The target is a putative endonuclease from Bacteroidota.

Target sequence: MFYVYILYSESLNVYYKGFTSNVEGRLESHLLGKSDFTSKAKDWKLVYTMDFETKRLALVEEKRLKKLNRASIEKIIAK

Starting nanobody binder, numbered sequentially along the chain: QVQLVESGGGLVQAGGSLRLACIASGRTSDIQEMAWFRQAPGKEREFVAAILWIIGATYYGESVKGRFTISRDNAKNTVYLQMNRLKPEDTAVYFCAASPVVLLDPDDPSSWNFWGQGTQVTVSS

Folding the sequences together gives this model.
Amino acid sequence: MFYVYILYSESLNVYYKGFTSNVEGRLESHLLGKSDFTSKAKDWKLVYTMDFETKRLALVEEKRLKKLNRASIEKIIAK
Amino acid sequence: QVQLVESGGGLVQAGGSLRLACIASGRTSDIQEMAWFRQAPGKEREFVAAILWIIGATYYGESVKGRFTISRDNAKNTVYLQMNRLKPEDTAVYFCAASPVVLLDPDDPSSWNFWGQGTQVTVSS
Repeated sequence: MFYVYILYSESLNVYYKGFTSNVEGRLESHLLGKSDFTSKAKDWKLVYTMDFETKRLALVEEKRLKKLNRASIEKIIAK
Repeated sequence: QVQLVESGGGLVQAGGSLRLACIASGRTSDIQEMAWFRQAPGKEREFVAAILWIIGATYYGESVKGRFTISRDNAKNTVYLQMNRLKPEDTAVYFCAASPVVLLDPDDPSSWNFWGQGTQVTVSS
């Protein structure tokens, strides 16, 4: 199972969009990777997820989310 | 403020099973992640398992993979640890932990904000 997710940091006032996989009883990678961007805050909260059967479908959706403006992201989260 | 209370510990023979529970109370609506750690006498606190509260995704320490299962019950604000095929080296005090945020280093005990008092698990040979 593949997940596309959105994290929110109140301190940065930023939405982070990412992708990960979960194979039965195990997450293949942590939602927050060790990068310069994600390490700028310690208050990240998971605010949205969507699951996909294939990696390709998940990556297409992740790419789409990364192009959306803030208002569109907030609409998706509110659903 | 979140309070955590563990239960379900006890004495069990090697090869047996136990189910631990950790009940969260107080300001539980903001919990993002919960975990189990354990500490044997004279050793450092060891990561056992964690769960992301919203999606239910799980991670496990290498020594317990395939034997232990972390799960949650939303209605009861409770996290469980099902421990199967227990070994004497699983003997420890088991601690529940909670975080109001998604952690960068969930396997590091210093990353966690809230802790229970612990429950003893003893596995006899």

All structures and binding effects here are computational predictions, and nothing has been measured experimentally.

## Variant 1: D30N and L104M

Is predicted binding lower or higher after the binder edits D30N and L104M? Neither; it is essentially the same, so the starting design stays as the incumbent. That design has no reliable pose to compare against. In the variant, M104 in CDR3 rests against the target's helical S39, while N30 in CDR1 finds no lasting partner.

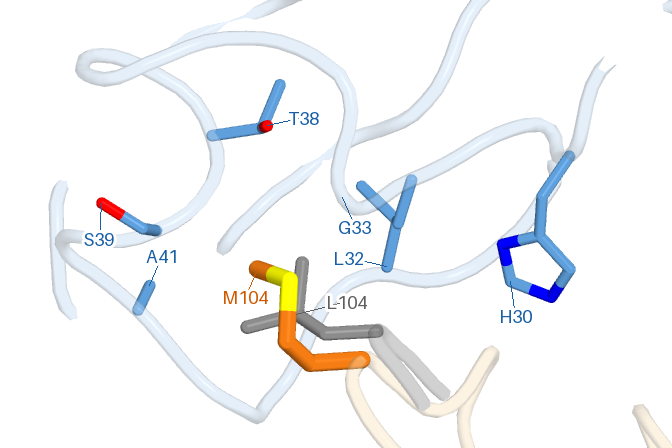
L104M near target L32, T38 and S39, with the old side chain gray, the new one orange and target residues blue. Each close-up shows one of several predicted models, with close polar atoms joined by dashes; only those that persist from model to model count as bonds in the text.

## Variant 2: Q32F and D105Y

Do Q32F and D105Y make a better, worse or equivalent binder? A worse one, by prediction, and the edits are dropped. Polar side chains in CDR1 and CDR3 become aromatic rings, but neither design can be placed confidently on the target, so contacts cannot explain the decline.

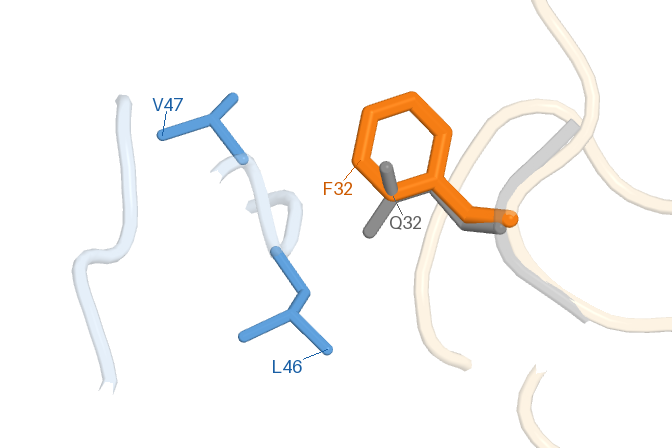
Q32F near target L46 and V47, with the old binder laid onto the new pose.

## Variant 3: D30S and P100L

How does binding shift, if at all, with D30S and P100L? It shows no real computed shift, and the incumbent stands. L100 in CDR3 only grazes target K45, and S30, like the asparagine tried there earlier, makes no consistent contact.

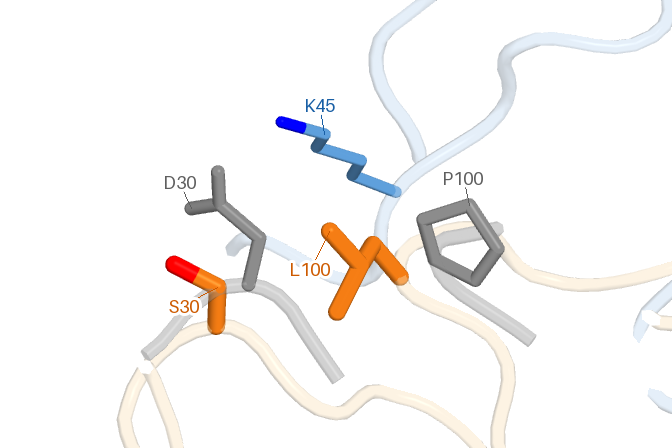
The P100L and D30S variant, with target K45.

## Variant 4: L52S and I54V

Is binding lower or higher after L52S and I54V? It is predicted to be about the same, so neither edit is kept. Both shrink hydrophobic side chains in CDR2, and the binder still lacks a well-defined position on the target.

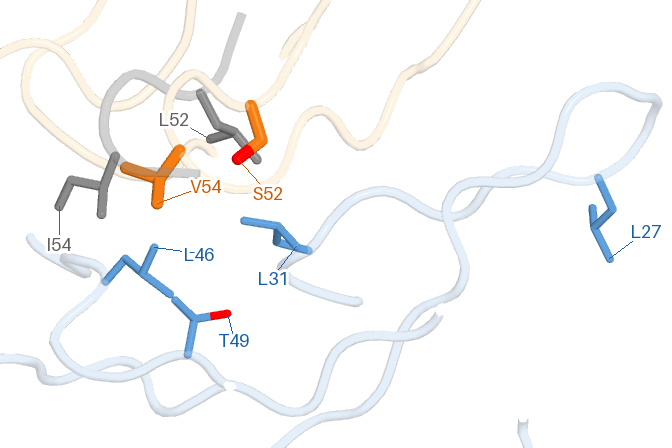
I54V and L52S near target L27, L31, L46 and T49.

## Variant 5: L52M and I55M

Are L52M and I55M an improvement, a setback or neither? A predicted improvement, and this variant becomes the incumbent. Where there was no dependable pose, CDR2 now has clear contacts. M52 lies against target H30 and L31, while M55 meets target Y3, Y5, L31 and L46.

Methionine is hydrophobic, unbranched and flexible, which may let it settle among these rings and leucines better than the branched residues it replaces. The credit belongs to the pair, since the edits arrive together.

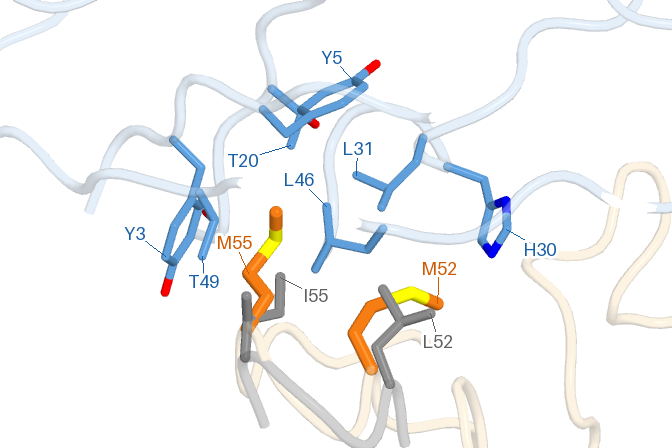
I55M and L52M among target Y3, Y5, H30, L31 and L46.

## Variant 6: G56W and L104F

Which way, if any, does binding move with G56W and L104F? Downward in the prediction, so the incumbent stays. In CDR3, L104 touches target L32, T38 and S39, whereas F104 misses T38. In CDR2, G56 has no regular partner, and the much larger W56 only brushes target G25.

Binder T58 gains a backbone hydrogen bond with target G25, and binder V102 reaches target L46. However, binder M52, M55 and A57 lose target H30, L31 and N22, respectively. The added bulk may unsettle CDR2.

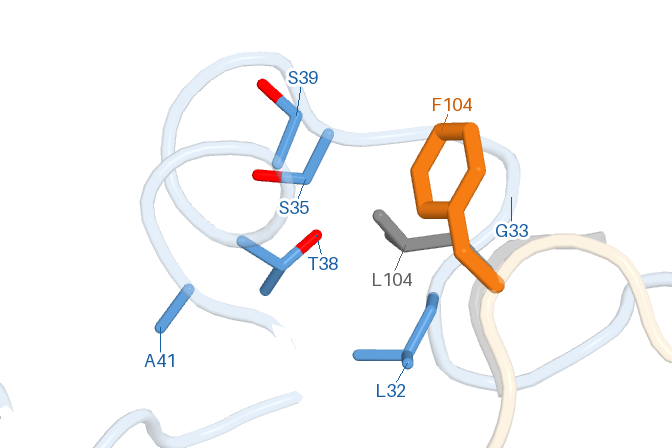
L104F near target L32, T38 and S39.

## Variant 7: T58H and Y59F

Is binding lower or higher after T58H and Y59F in CDR2? Higher, as modelled, and both edits join the incumbent. Y59 touches only target L27, but F59 lies along R26, L27, S29, H30 and L31. Removing the hydroxyl plausibly lets the ring nestle into this loop without burying a polar group.

H58 keeps the backbone hydrogen bond that T58 makes to target N22 and adds another bond to it, while giving up one with target L27. Elsewhere, binder E33, F47 and M55 gain packing against target H30, L27 and T49, respectively, and a few other contacts lapse, including that of binder M52 with target H30. Either edit could contribute.

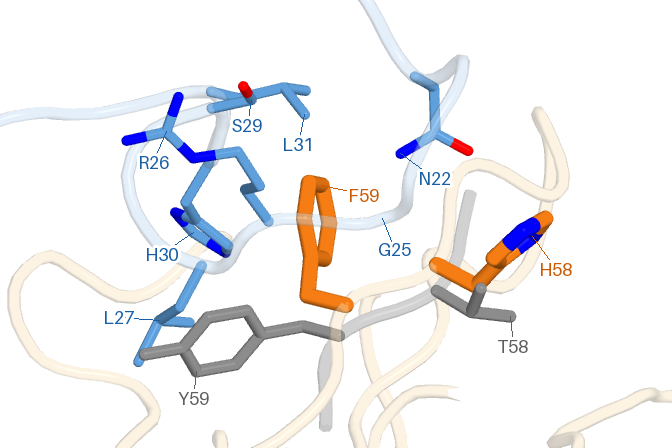
Y59F and T58H beside target N22, R26, L27, H30 and L31.

## Variant 8: G56E and F59L

Do G56E and F59L give a better, worse or equivalent binder? A far worse one, computationally, and it is discarded. In the incumbent, G56 skims target Y3 and F59 spreads across the target's loop; the variant has no trustworthy pose. Leucine may be a poor substitute for the broad ring, or glutamate may disturb a turn that needs glycine.

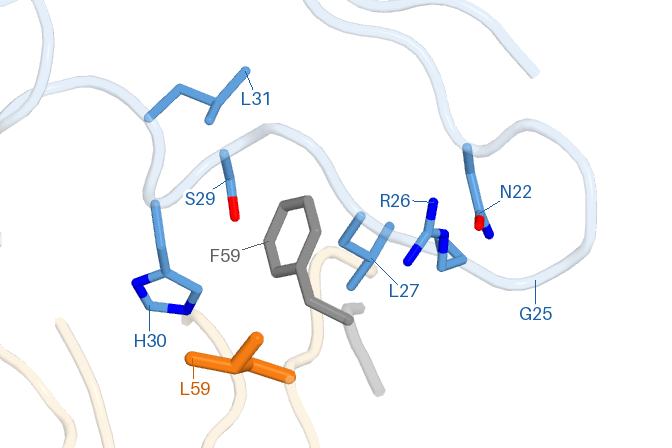
F59L beside target R26, L27, S29, H30 and L31.

## Variant 9: F59Y and V101L

How does binding respond to F59Y and V101L? It is predicted to fall sharply, leaving the incumbent in place. In CDR3, L101 retains the contact V101 has with target D43 and adds K45. Y59, however, holds none of the loop contacts of F59. Binder H58 also loses a hydrogen bond to target N22, and binder F47 and M55 part from target L27 and T49. These losses point toward the restored hydroxyl, although V101L may share the blame.

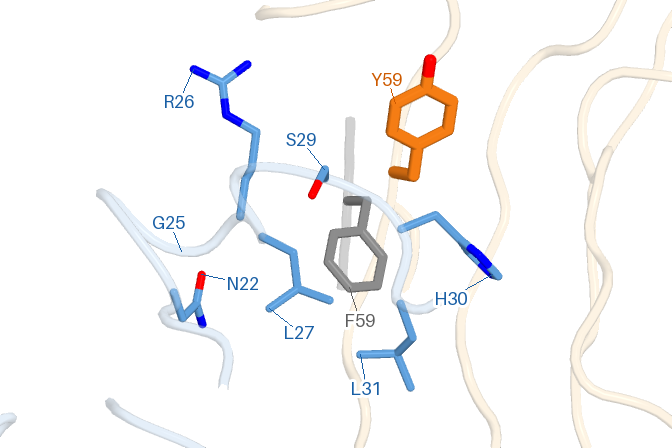
F59Y near target R26, L27, S29, H30 and L31.

## Variant 10: I54W and V102D

Is binding lower or higher after I54W and V102D? Much lower in the prediction, with no convincing pose, and the edits are rejected. In the incumbent, I54 in CDR2 leans on target L46. V102 in CDR3 sits among target L7, L32, W44 and K45 and forms a backbone hydrogen bond with W44. Burying a charged aspartate in that largely nonpolar pocket is probably costly, and tryptophan may crowd position 54.

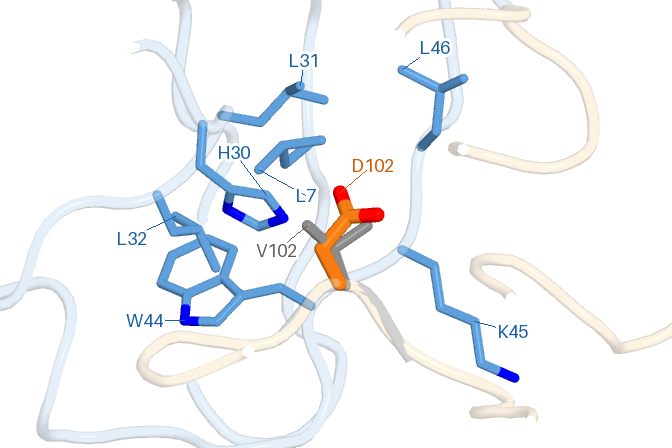
V102D among target L7, L32, W44 and K45, with the variant laid onto the earlier design's pose.

## Variant 11: V102M and L103F

Is the binder better, worse or equivalent with V102M and L103F? Far worse by computation, so the incumbent holds. Before the edits, V102 fills its pocket and the backbone of L103 hydrogen-bonds to target H30. Afterward, the binder cannot be positioned with confidence. Both replacements are hydrophobic, which suggests that size and shape also matter in this part of CDR3.

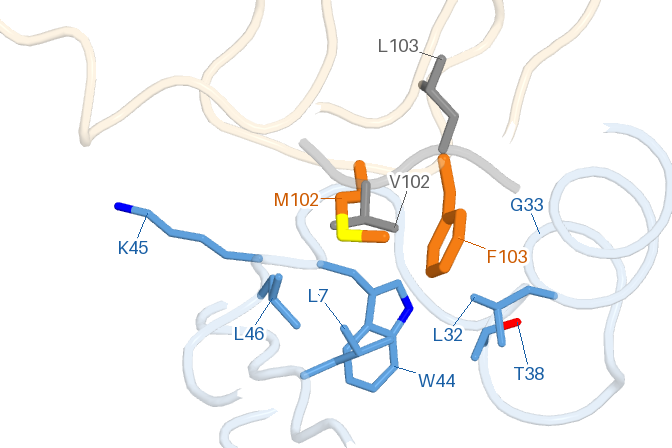
V102M and L103F near target L7, L32, W44 and K45.

## Variant 12: V102M and L103V

What happens to binding with V102M and L103V? It shifts downward in the model, and this variant is also set aside. The pose moves: M102 keeps the backbone bond with target W44 but leaves L7 and picks up E28, L31 and L46. The backbone bond from position 103 switches from target H30 to R26. Binder E33 trades target H30 for a salt bridge with R26, ending up near the like-charged E28, and binder F47 loses target L27.

The longer methionine may push the binder out of position despite touching more residues. Since only position 103 differs from variant 11, valine is predicted to be better tolerated there than phenylalanine when M102 is present.

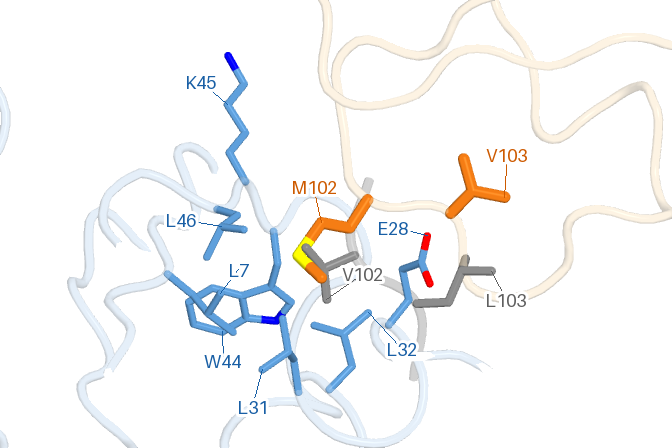
V102M and L103V near target E28, L31, L32, W44 and L46.

## Variant 13: Q32W and A57L

Is binding lower or higher after Q32W and A57L? It is expected to be far lower, and neither edit survives. The incumbent's Q32 lies against target K45 and hydrogen-bonds to the backbone of target L46, while its A57 in CDR2 touches target Y3. The variant settles into no clear pose. Tryptophan may forfeit the glutamine's bond, and leucine may be too large for the space beside Y3.

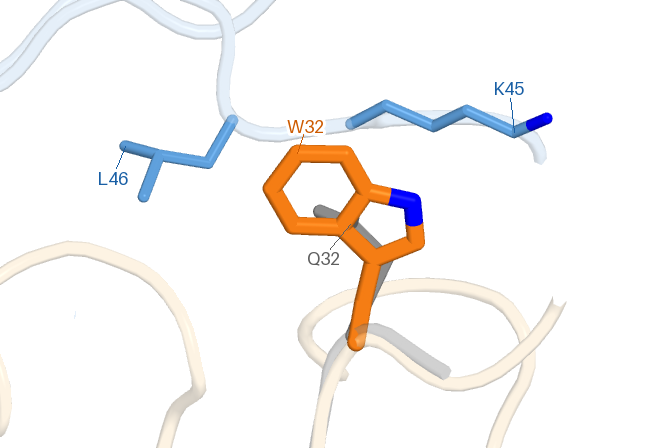
Q32W near target K45 and L46, with the variant laid onto the earlier design's pose.

## Variant 14: L104I and N113D

Do the CDR3 edits L104I and N113D help, hurt or make no difference? They are predicted to help, giving a new incumbent. L104 contacts target L32 and T38, and I104 extends this to K34 and S39. Isoleucine is the same size but branches closer to the backbone, which may suit the surface where the target's loop meets its helix.

Position 113 has no persistent target contact before or after, though an indirect effect remains possible. An unfavorable approach between binder E62 and target E28 also disappears.

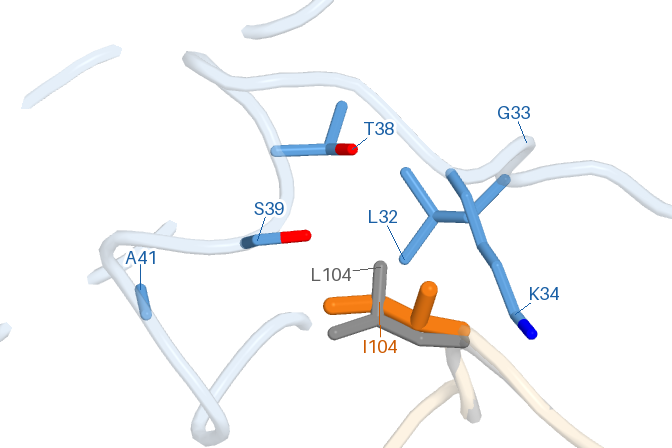
L104I against target L32, K34, T38 and S39.

## Variant 15: M55I and F59Y

How does binding shift, if at all, with M55I and F59Y? Steeply downward, by prediction, so the incumbent is retained. Both edits restore starting residues. I55 keeps target Y3, L31 and T49 but loses the contacts M55 has with Y5 and L46. Y59 holds only target L27 and H30 from the stretch F59 covers, and binder Y60 stops packing against target G25. This supports the earlier readings of methionine's reach and the hydroxyl's cost, without separating them.

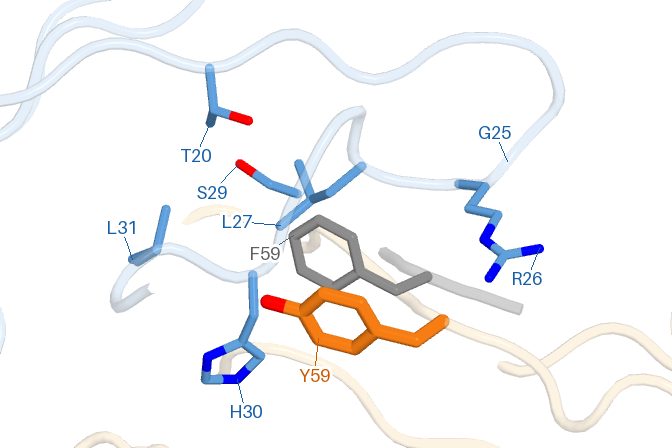
F59Y near target G25, R26, L27, H30 and L31.

## Variant 16: G56R and V101I

Is binding lower or higher after G56R and V101I? Far lower, as computed, and the incumbent is unchanged. G56 lightly touches target Y3 and V101 rests on target K42 and D43, but the variant has no credible pose. Every replacement of G56 appears in a poorer variant, hinting that CDR2 needs glycine's small size or flexibility, though each comes with a second edit.

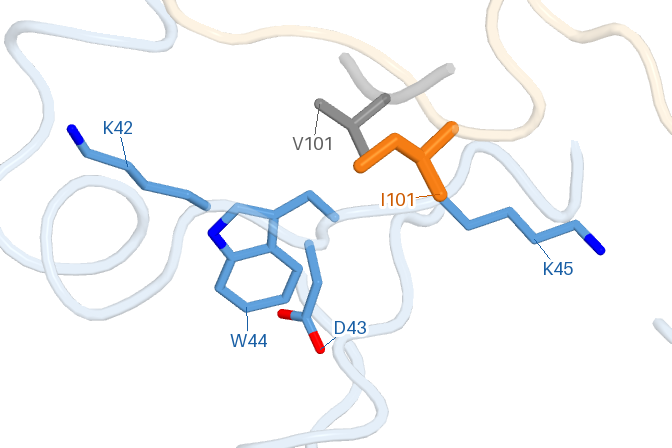
V101I near target K42, D43, W44 and K45.

## What this target favors

The best design overall is variant 14, carrying L52M, I55M, T58H, Y59F, L104I and N113D. It has a confidently modelled interface and is predicted to bind far better than the start.

Final sequence: QVQLVESGGGLVQAGGSLRLACIASGRTSDIQEMAWFRQAPGKEREFVAAIMWIMGAHFYGESVKGRFTISRDNAKNTVYLQMNRLKPEDTAVYFCAASPVVLIDPDDPSSWDFWGQGTQVTVSS

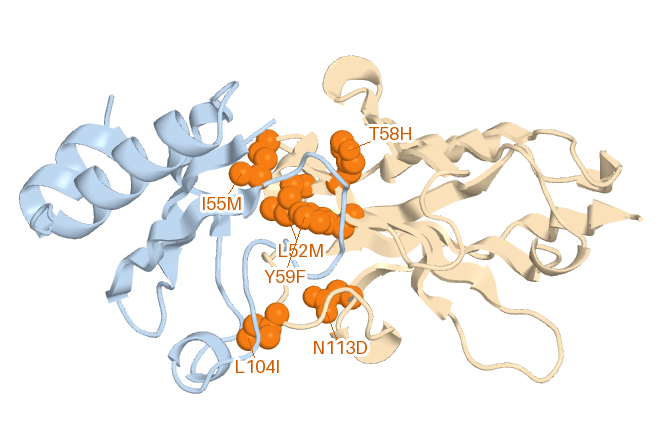
The final complex, with the target pale blue, the binder pale orange and side chains that differ from the start as orange spheres.

The predictions favor closely fitted hydrophobic side chains in CDR2 and CDR3. In CDR2, that means flexible methionines at 52 and 55, around target L31 and the strand residues Y3, Y5, L46 and T49, plus phenylalanine at 59 along the target loop from R26 to L31. In CDR3, it means compact valine at 102 in the pocket by target L7, L32 and W44, and isoleucine at 104 toward target T38 and S39.

Hydrogen bonds complete the modelled interface. Binder Q32 bonds to target L46 and binder E33 to target H30, while backbone bonds link binder H58, Y60, V102 and L103 to target N22, G25, W44 and H30, respectively.

Because the edits come in pairs, the cautions for single positions are inferences. The predictions disfavor tyrosine or leucine at binder position 59, charge or extra length at 102, replacing G56, aromatic rings at 32, 54, 103 or 104, and added bulk at 57 or 101.